# Minibinder variants against an integron-associated effector binding protein

The target is an integron-associated effector binding protein domain-containing protein.

Target sequence: MTDYPVVHELGRIDVVEREDASALSRDVPGDLVTVQAAWPAFEGEFDSLQGRAMMGLVYDGVYRLSSVRLDRDDDNPLDLDETVIPGGTYLRLRLRGTAPEIYGQIGPAFDELFAHADHDTSRPHIEHYRREGEVDCLVPVRHIVDAR

Starting binder: HMSKEEIIKETQDQILYMMAYLMMAMRQMKKRGNKTAKKIFKALMKVFNSLFETYNELQEILDELQ

Backbone model:
């Protein structure tokens, strides 16, 4: 029996499984204004954002701006790091709304997720900017073995 | 009546709001990628960088006020 929450005021919390993904990344200090300033610069490194997933990985004191590697990245700029976005089991809360107001909901969404998660501190929590008006908030959790 | 600290903090909040908007707008222009979109992207980046610089300048003043 899982103890993860089912429903809350910000939206539904789901359990999702992800695979490891190879990524191009850049680390910056994890304070809010530095991270906000870093996103346009990071996205400007790419010739095109078509088909690109953009994810922020939150580590202690460090924010890893990340984009999942695409086949065309053999020609990619050289000042980005090659990293792995960790897979495994996550709790997900999907925010829907209008930018920029939706971004103010990210903090409360993680507060809610952490309040209900068996947090796996060996992996970062993730901000997945899916598209305008849609942000996935992901908290890594320990693998749940179904004894049934 | 707002104190100096309150004015700085409220201004910083407005700057953060505008930076978040510009980030979204620049992302949209980058996805379009045509000649006009590239020109708009560059113009928005100038405003964005100016706001970031001003935010940091205000933070230095706030730190001095304790």
């Amino acid at each position: 029996m899982t103890d993860y929450p089912v429903v809350h005021e910000l939206g539904r919390i789901d359990v999702v499984e992800r695979e490891d993904a190879s990524a191009l990344s850049r680390d910056v200090p994890g304070d809010l204004v530095t991270v906000q300033a870093a996103w346009p610069a990071f996205e400007g490194e790419f010739d095109s954002l078509q088909g690109r997933a953009m994810m922020g990985l939150v580590y202690d004191g460090v924010y890893r701006l990340s984009s999942v590697r695409l086949d065309r990245d053999d020609d990619n700029p050289l000042d980005l790091d090659e990293t792995v976005i960790p897979g495994g089991t996550y709790l997900r809360l999907r925010l829907r709304g209008t930018a920029p107001e939706i971004y103010g909901q990210i903090g409360p969404a993680f507060d809610e997720l952490f309040a209900h998660a068996d947090h796996d501190t060996s992996r970062p929590h993730i901000e997945h900017y899916r598209r305008e008006g849609e942000v996935d908030c992901l908290v890594p959790v320990r693998h749940i073995v179904d004894a049934r | 009546h707002m104190s100096k600290e309150e004015i700085i903090k409220e201004t910083q909040d407005q700057i953060l709001y505008m930076m978040a908007y510009l980030m979204m707008a620049m992302r949209q222009m980058k996805k379009r990628g045509n000649k006009t979109a590239k020109k708009i992207f560059k113009a928005l980046m100038k405003v964005f960088n100016s706001l970031f610089e001003t935010y940091n300048e205000l933070q230095e003043i706030l730190d001095e006020l304790q």

All structures and binding outcomes described here are computed predictions, not measurements.

1. The first variant carries the binder edits M19L and N56M. Met19, in helix 1, rests against target Val33 and Ala37, while Asn56, in helix 2, only grazes Val33. The variant is a poorer predicted binder than the starting design. It cannot be placed reliably on the target. Branched leucine may fit less well than flexible methionine, but either edit could be responsible.

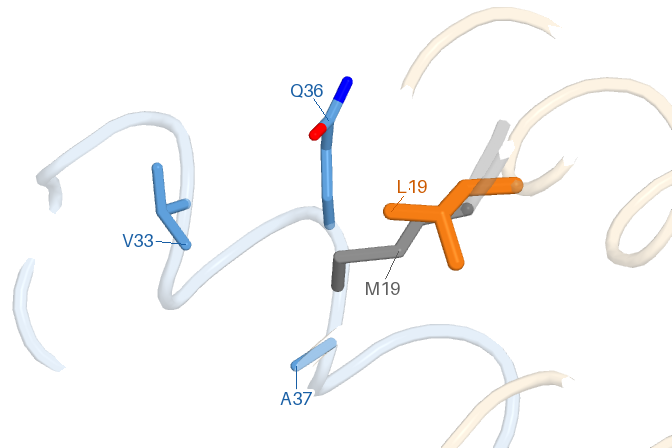
Binder edit M19L beside target Val33, Gln36 and Ala37, with the old side chain gray, the new one orange and target residues blue. These views use one predicted model apiece and draw its polar contacts as dashes; the text follows the consensus of the predictions, so the two can differ.

2. M24L and K30E both alter helix 1 of the starting design. Met24 touches target Ala99 and Glu132; Lys30 lies against target Leu49 and hydrogen-bonds to the backbone of Phe46. The modelled interaction gets much weaker, and the binding position is uncertain. Glutamate cannot donate lysine's hydrogen bond and might be repelled by nearby target Glu43, though its effect cannot be separated from that of M24L.

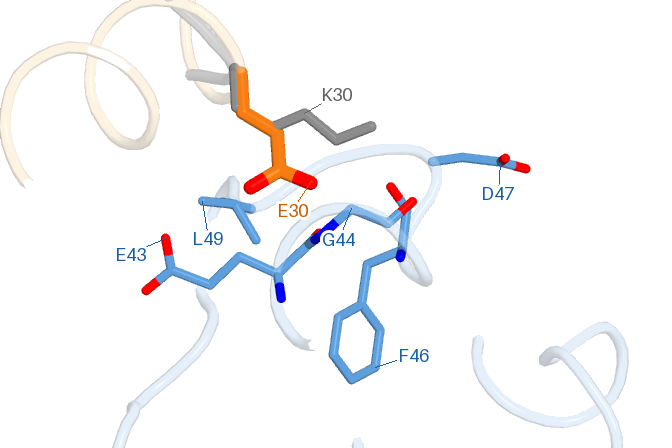
K30E, laid onto the earlier design's pose, with target Glu43, Gly44, Phe46, Asp47 and Leu49.

3. R27E replaces the helix 1 arginine that forms a salt bridge with target Glu43, and N56D changes the asparagine at the edge of target Val33. Together they are expected to reduce affinity sharply. No dependable complex emerges. A likely cause is that an attractive charge pair becomes a repulsive one, although N56D may contribute.

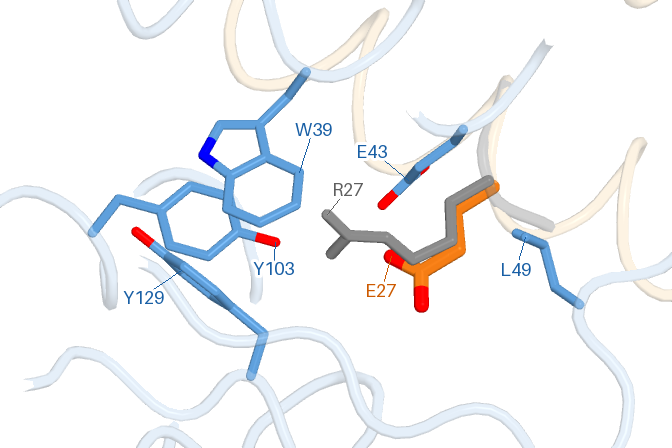
R27E, overlaid on the earlier design's pose, with target Trp39, Glu43, Leu49, Tyr103 and Tyr129.

4. M24Y puts an aromatic ring where methionine meets target Ala99 and Glu132. Predicted binding is about the same, and the edit is not kept. Tyr24 retains both neighbors and hydrogen-bonds to Glu132, but binder Gln28 loses its own bond to that residue and binder Met23 leaves target Tyr103. The gain and the losses may cancel.

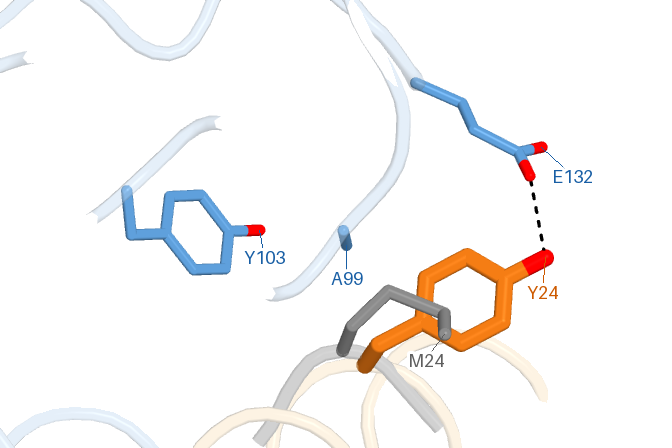
M24Y with target Ala99, Tyr103 and Glu132.

5. R27K exchanges the arginine paired with target Glu43 for another positive residue. This is predicted to weaken binding, and the new contacts cannot be assigned. Charge alone seems insufficient here: arginine reaches farther than lysine, and its flat guanidinium group can form paired hydrogen bonds with a carboxylate.

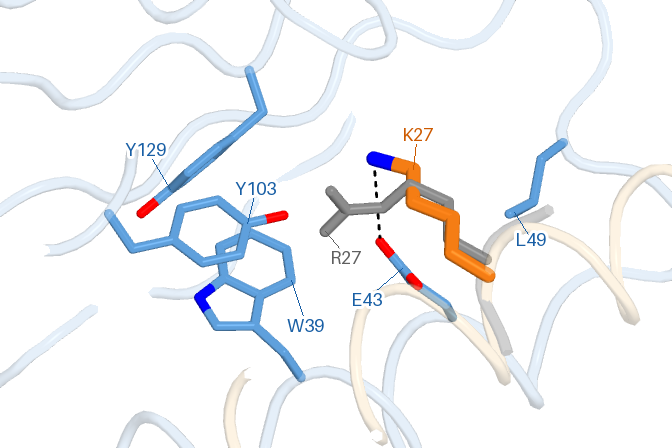
R27K with target Trp39, Glu43, Leu49, Tyr103 and Tyr129.

6. A20M and M26K change the middle of helix 1, where Ala20 lightly brushes target Gln36, Pro100 and Tyr103, and Met26 covers target Pro40. The result is a much poorer predicted binder with no trustworthy placement. Methionine may crowd the space around position 20, or lysine may put a charge against the nonpolar proline ring; this variant does not distinguish the two.

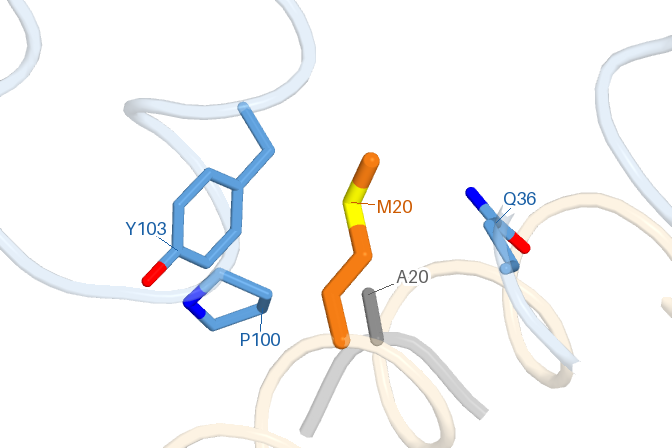
A20M with target Gln36, Pro100 and Tyr103.

7. K30F substitutes phenylalanine for the lysine that reaches target Leu49 and the Phe46 backbone. The modelled interaction gets weaker. The bound arrangement is too uncertain to show why, but a broad, rigid ring may fit poorly against this target loop.

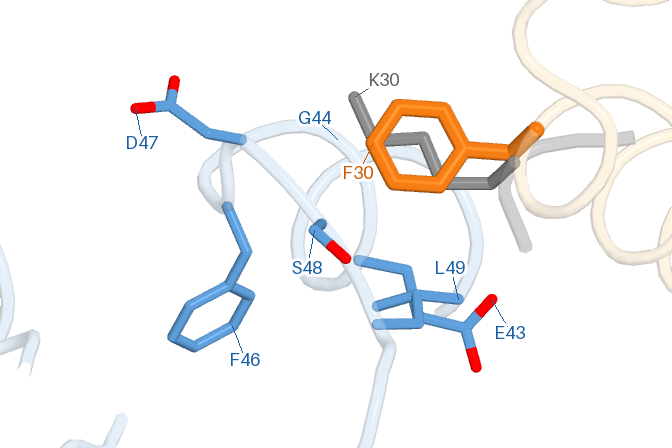
K30F with target Glu43, Gly44, Phe46, Asp47, Ser48 and Leu49.

8. R27I trades the salt-bridge partner of target Glu43 for a short, branched hydrophobic residue. The edit is expected to reduce affinity greatly, so the starting design is still the best design so far. The variant has no well-defined position on the target. Isoleucine lacks both arginine's reach and its charge, which may explain why it costs more than lysine.

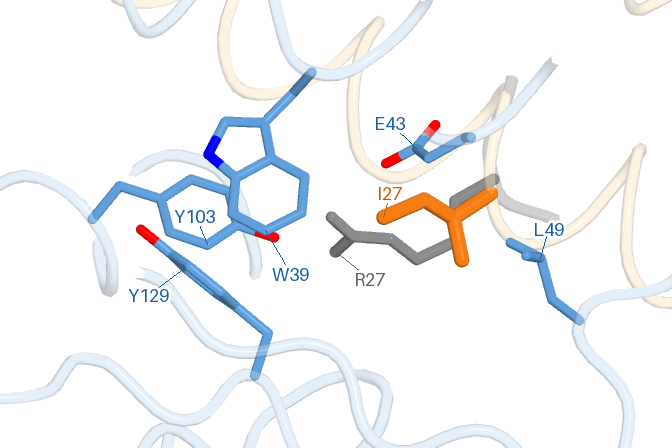
R27I with target Trp39, Glu43, Leu49, Tyr103 and Tyr129.

9. Y21W enlarges the helix 1 ring that sits on target Pro100, and M24S shortens the side chain touching target Ala99 and Glu132. The modelled interaction gets much stronger, and this becomes the best design so far. Trp21 stays on Pro100, while Ser24 touches target Tyr103 and hydrogen-bonds to Glu132. Binder Arg27 now also meets target Tyr129, and binder Gln28 settles against Glu132. The wider ring may cover the proline better, and serine may let the helix sit closer, but neither edit is tested alone.

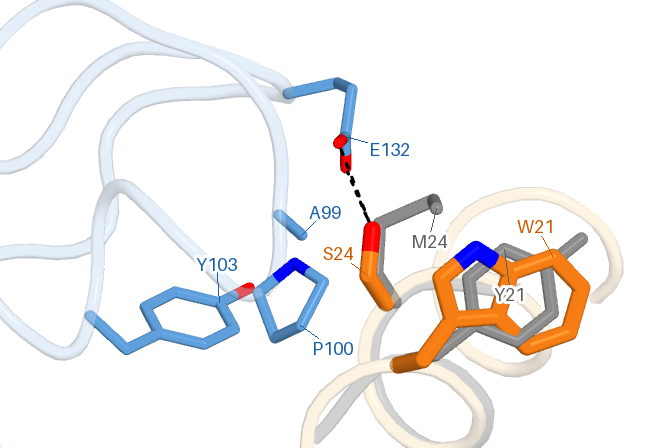
M24S and Y21W with target Ala99, Pro100, Tyr103 and Glu132.

10. With Trp21 and Ser24 carried forward, A20E replaces an alanine that now contacts target Tyr103. It is predicted to weaken binding. Glu20 touches target Gln36, Pro100 and Tyr103 and hydrogen-bonds to Gln36, and the backbone of binder Lys31 bonds to target Gln50. However, binder Leu16 and Met19 lose contact with target Val33 and Ala37, respectively. Lost nonpolar packing and a partly buried charge plausibly outweigh the new bonds.

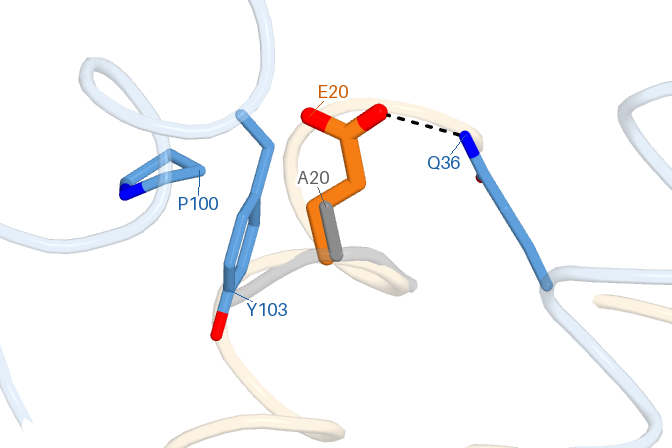
A20E with target Gln36, Pro100 and Tyr103.

11. Q28H alters the helix 1 glutamine lying against target Glu132. The variant is a poorer predicted binder. His28 hydrogen-bonds to Glu132, but binder Ser24 gives up its bond to that glutamate and binder Arg27 parts from target Tyr129. Histidine appears to gain its bond at the expense of its neighbors.

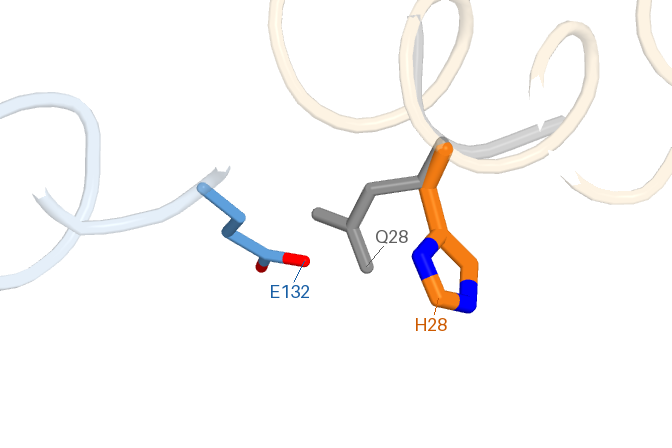
Q28H with target Glu132.

12. K30L removes the lysine that touches target Gly44 and Leu49 and bonds to the Phe46 backbone. Expected affinity is essentially unchanged, and lysine stays. Leu30 makes no hydrogen bond but nestles against target Glu43, Gly44 and Leu49. Aliphatic packing can apparently stand in for the bond and the charge, whereas phenylalanine falls short in the starting design.

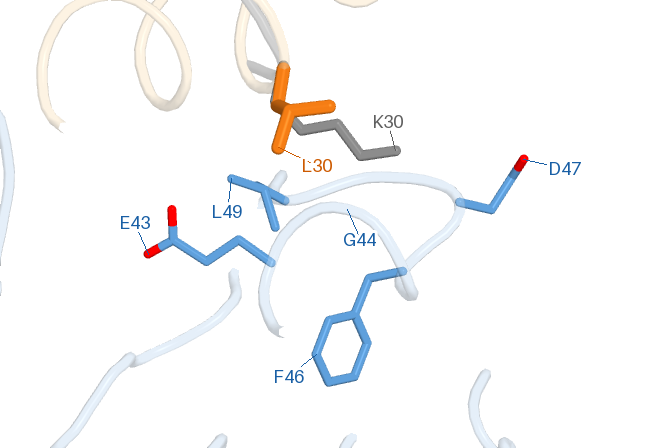
K30L with target Glu43, Gly44, Phe46, Asp47 and Leu49.

13. Y17K puts lysine in place of the helix 1 tyrosine resting on target Pro100. The modelled interaction gets far weaker. Lys17 hardly reaches the proline, and binder Trp21 loses its contact there too. Aromatic faces stack well on proline, and these two rings, a helical turn apart, probably support each other.

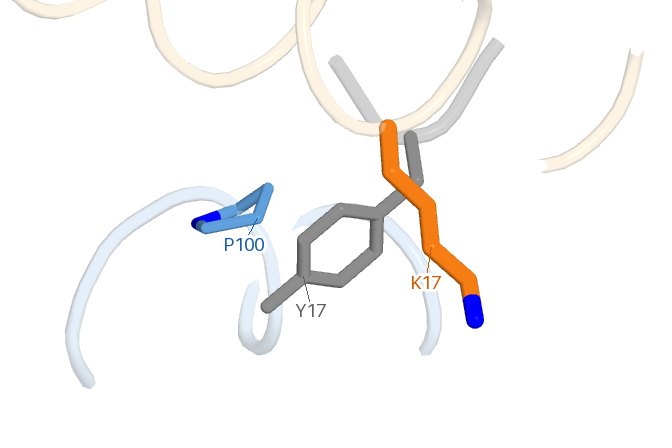
Y17K with target Pro100.

14. K31Y changes a lysine near the end of helix 1 that leans on target Leu49. The edit is expected to enhance affinity and joins the best design so far. Tyr31 contacts both Leu49 and target Gln50, and its backbone hydrogen-bonds to Gln50. Elsewhere, binder Lys38 gains a salt bridge to target Asp47, and binder Phe41 meets target Gly44. The ring likely offers this loop a broader surface than lysine does.

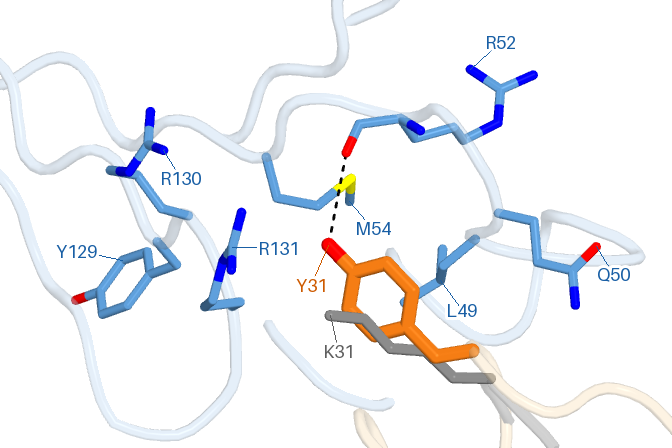
K31Y with target Leu49, Gln50, Arg52, Met54, Tyr129, Arg130 and Arg131.

15. M23Q and Q28V come next, both in helix 1. Met23 sits among target Trp39, Pro40 and Tyr103, and Gln28 adjoins target Glu132. The pair is predicted to weaken binding. Gln23 keeps Trp39 and Pro40 but loses Tyr103, while Val28 still touches Glu132. A polar amide may suit the cluster of rings less well than methionine, though valine beside a carboxylate could also carry a cost.

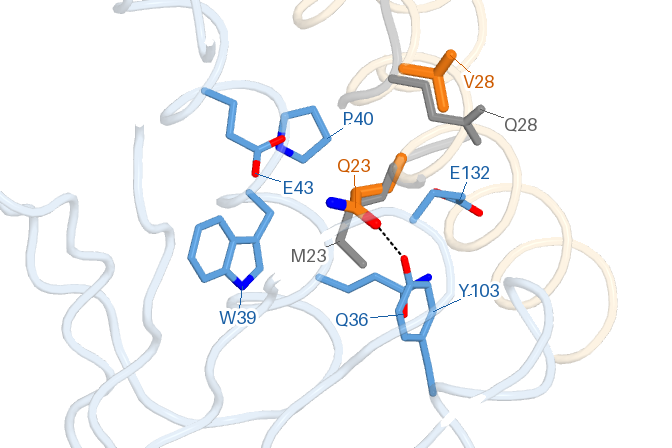
M23Q and Q28V with target Gln36, Trp39, Pro40, Glu43, Tyr103 and Glu132.

16. M19V shortens the methionine on target Ala37, and M23Y enlarges the one against target Trp39, Pro40 and Tyr103. This variant is a far poorer predicted binder. Tyr23 keeps those neighbors and hydrogen-bonds to target Glu43, while binder Arg27 and Phe52 also gain contacts. Yet Val19 merely skims target Gln36, and binder Lys38 loses its salt bridge. Valine's short reach and low helix propensity, or tyrosine's bulk, could account for the result.

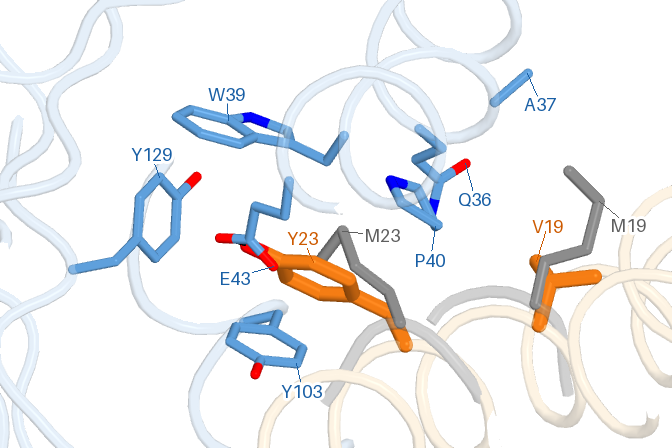
M23Y and M19V with target Gln36, Ala37, Trp39, Pro40, Glu43, Tyr103 and Tyr129.

17. F48Q places a polar side chain in helix 2, where phenylalanine contacts target Ala37 and Pro40. It is predicted to strengthen binding greatly and is carried forward. Gln48 drops those contacts and hydrogen-bonds to the backbone of target Gln36. Binder Leu16 now reaches target Leu32, and binder Met19 adds target Val33 and Gln36, although binder Lys30 leaves target Gly44 and the Lys38 salt bridge disappears. The slimmer side chain may let helix 1 settle against the target helix while anchoring helix 2 with a directional bond.

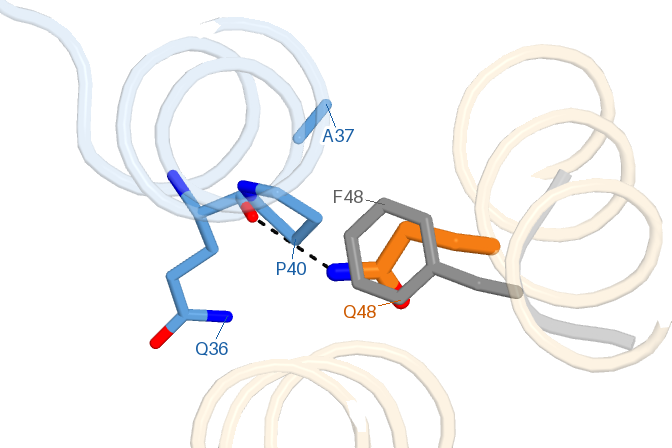
F48Q with target Gln36, Ala37 and Pro40.

18. M19Y and M23S put a ring where Met19 spans target Val33, Gln36 and Ala37, and a small side chain where Met23 meets target Trp39, Pro40 and Tyr103. The edits are expected to reduce affinity substantially. Tyr19 loses Ala37, and Ser23 only brushes Gln36 and Pro40. Despite some packing gained elsewhere, hydrogen bonds from the binder's Leu16 backbone to Gln36 and from its Tyr17 to target Glu101 are lost. Serine probably leaves a hydrophobic space unfilled, though Tyr19 may share the blame.

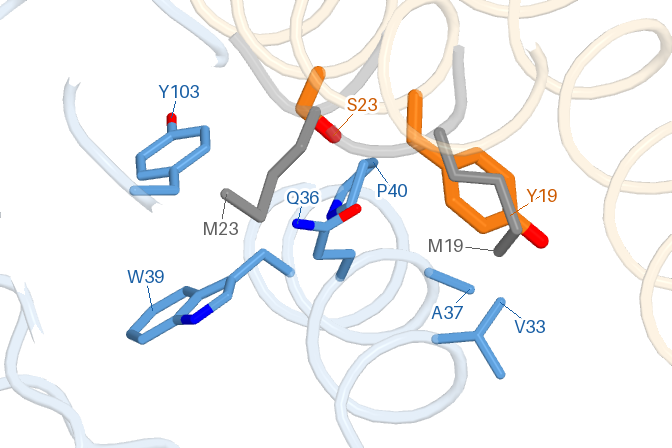
M19Y and M23S with target Val33, Gln36, Ala37, Trp39, Pro40 and Tyr103.

The best design overall is variant 17, which carries Y21W, M24S, K31Y and F48Q. It is a far better predicted binder than the start, and its interface is modelled with confidence.

Final binder: HMSKEEIIKETQDQILYMMAWLMSAMRQMKYRGNKTAKKIFKALMKVQNSLFETYNELQEILDELQ

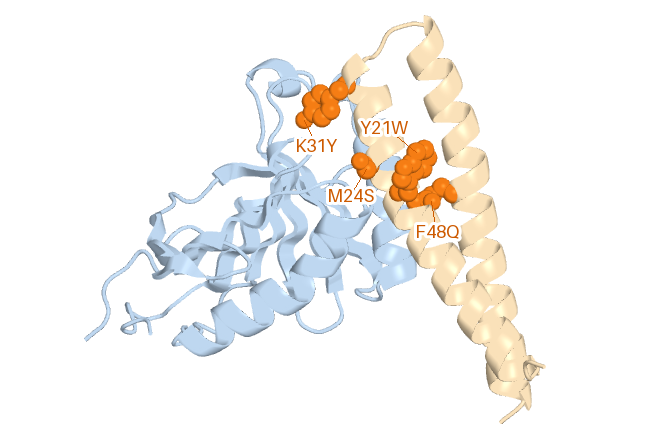
The final complex, with the target pale blue, the binder pale orange and the side chains that differ from the start as orange spheres.

The predictions favor a binder whose first helix carries most of the interface. Aromatic rings at binder positions 17 and 21 cover target Pro100, arginine at 27 pairs with target Glu43, and tyrosine at 31 lies along target Leu49 and Gln50. Flexible nonpolar side chains at 19, 23 and 26 follow the target helix from Val33 to Pro40, though these methionines are only ever replaced in paired edits.

Between these anchors, the favored binder has alanine at 20 and glutamine at 28, with serine at 24 supported only in combination with Trp21. Position 30 accepts lysine or leucine. In helix 2, glutamine at 48 is preferred to phenylalanine, while binder Phe41, Met45, Phe52 and Tyr55 supply packing that no variant edits.

The predictions argue against replacing binder Arg27, even with lysine, and against lysine at 17, glutamate at 20, histidine at 28 or phenylalanine at 30. They also caution against judging an edit by its new hydrogen bond alone, since several variants gain one, disturb neighboring contacts and show no improvement in predicted binding.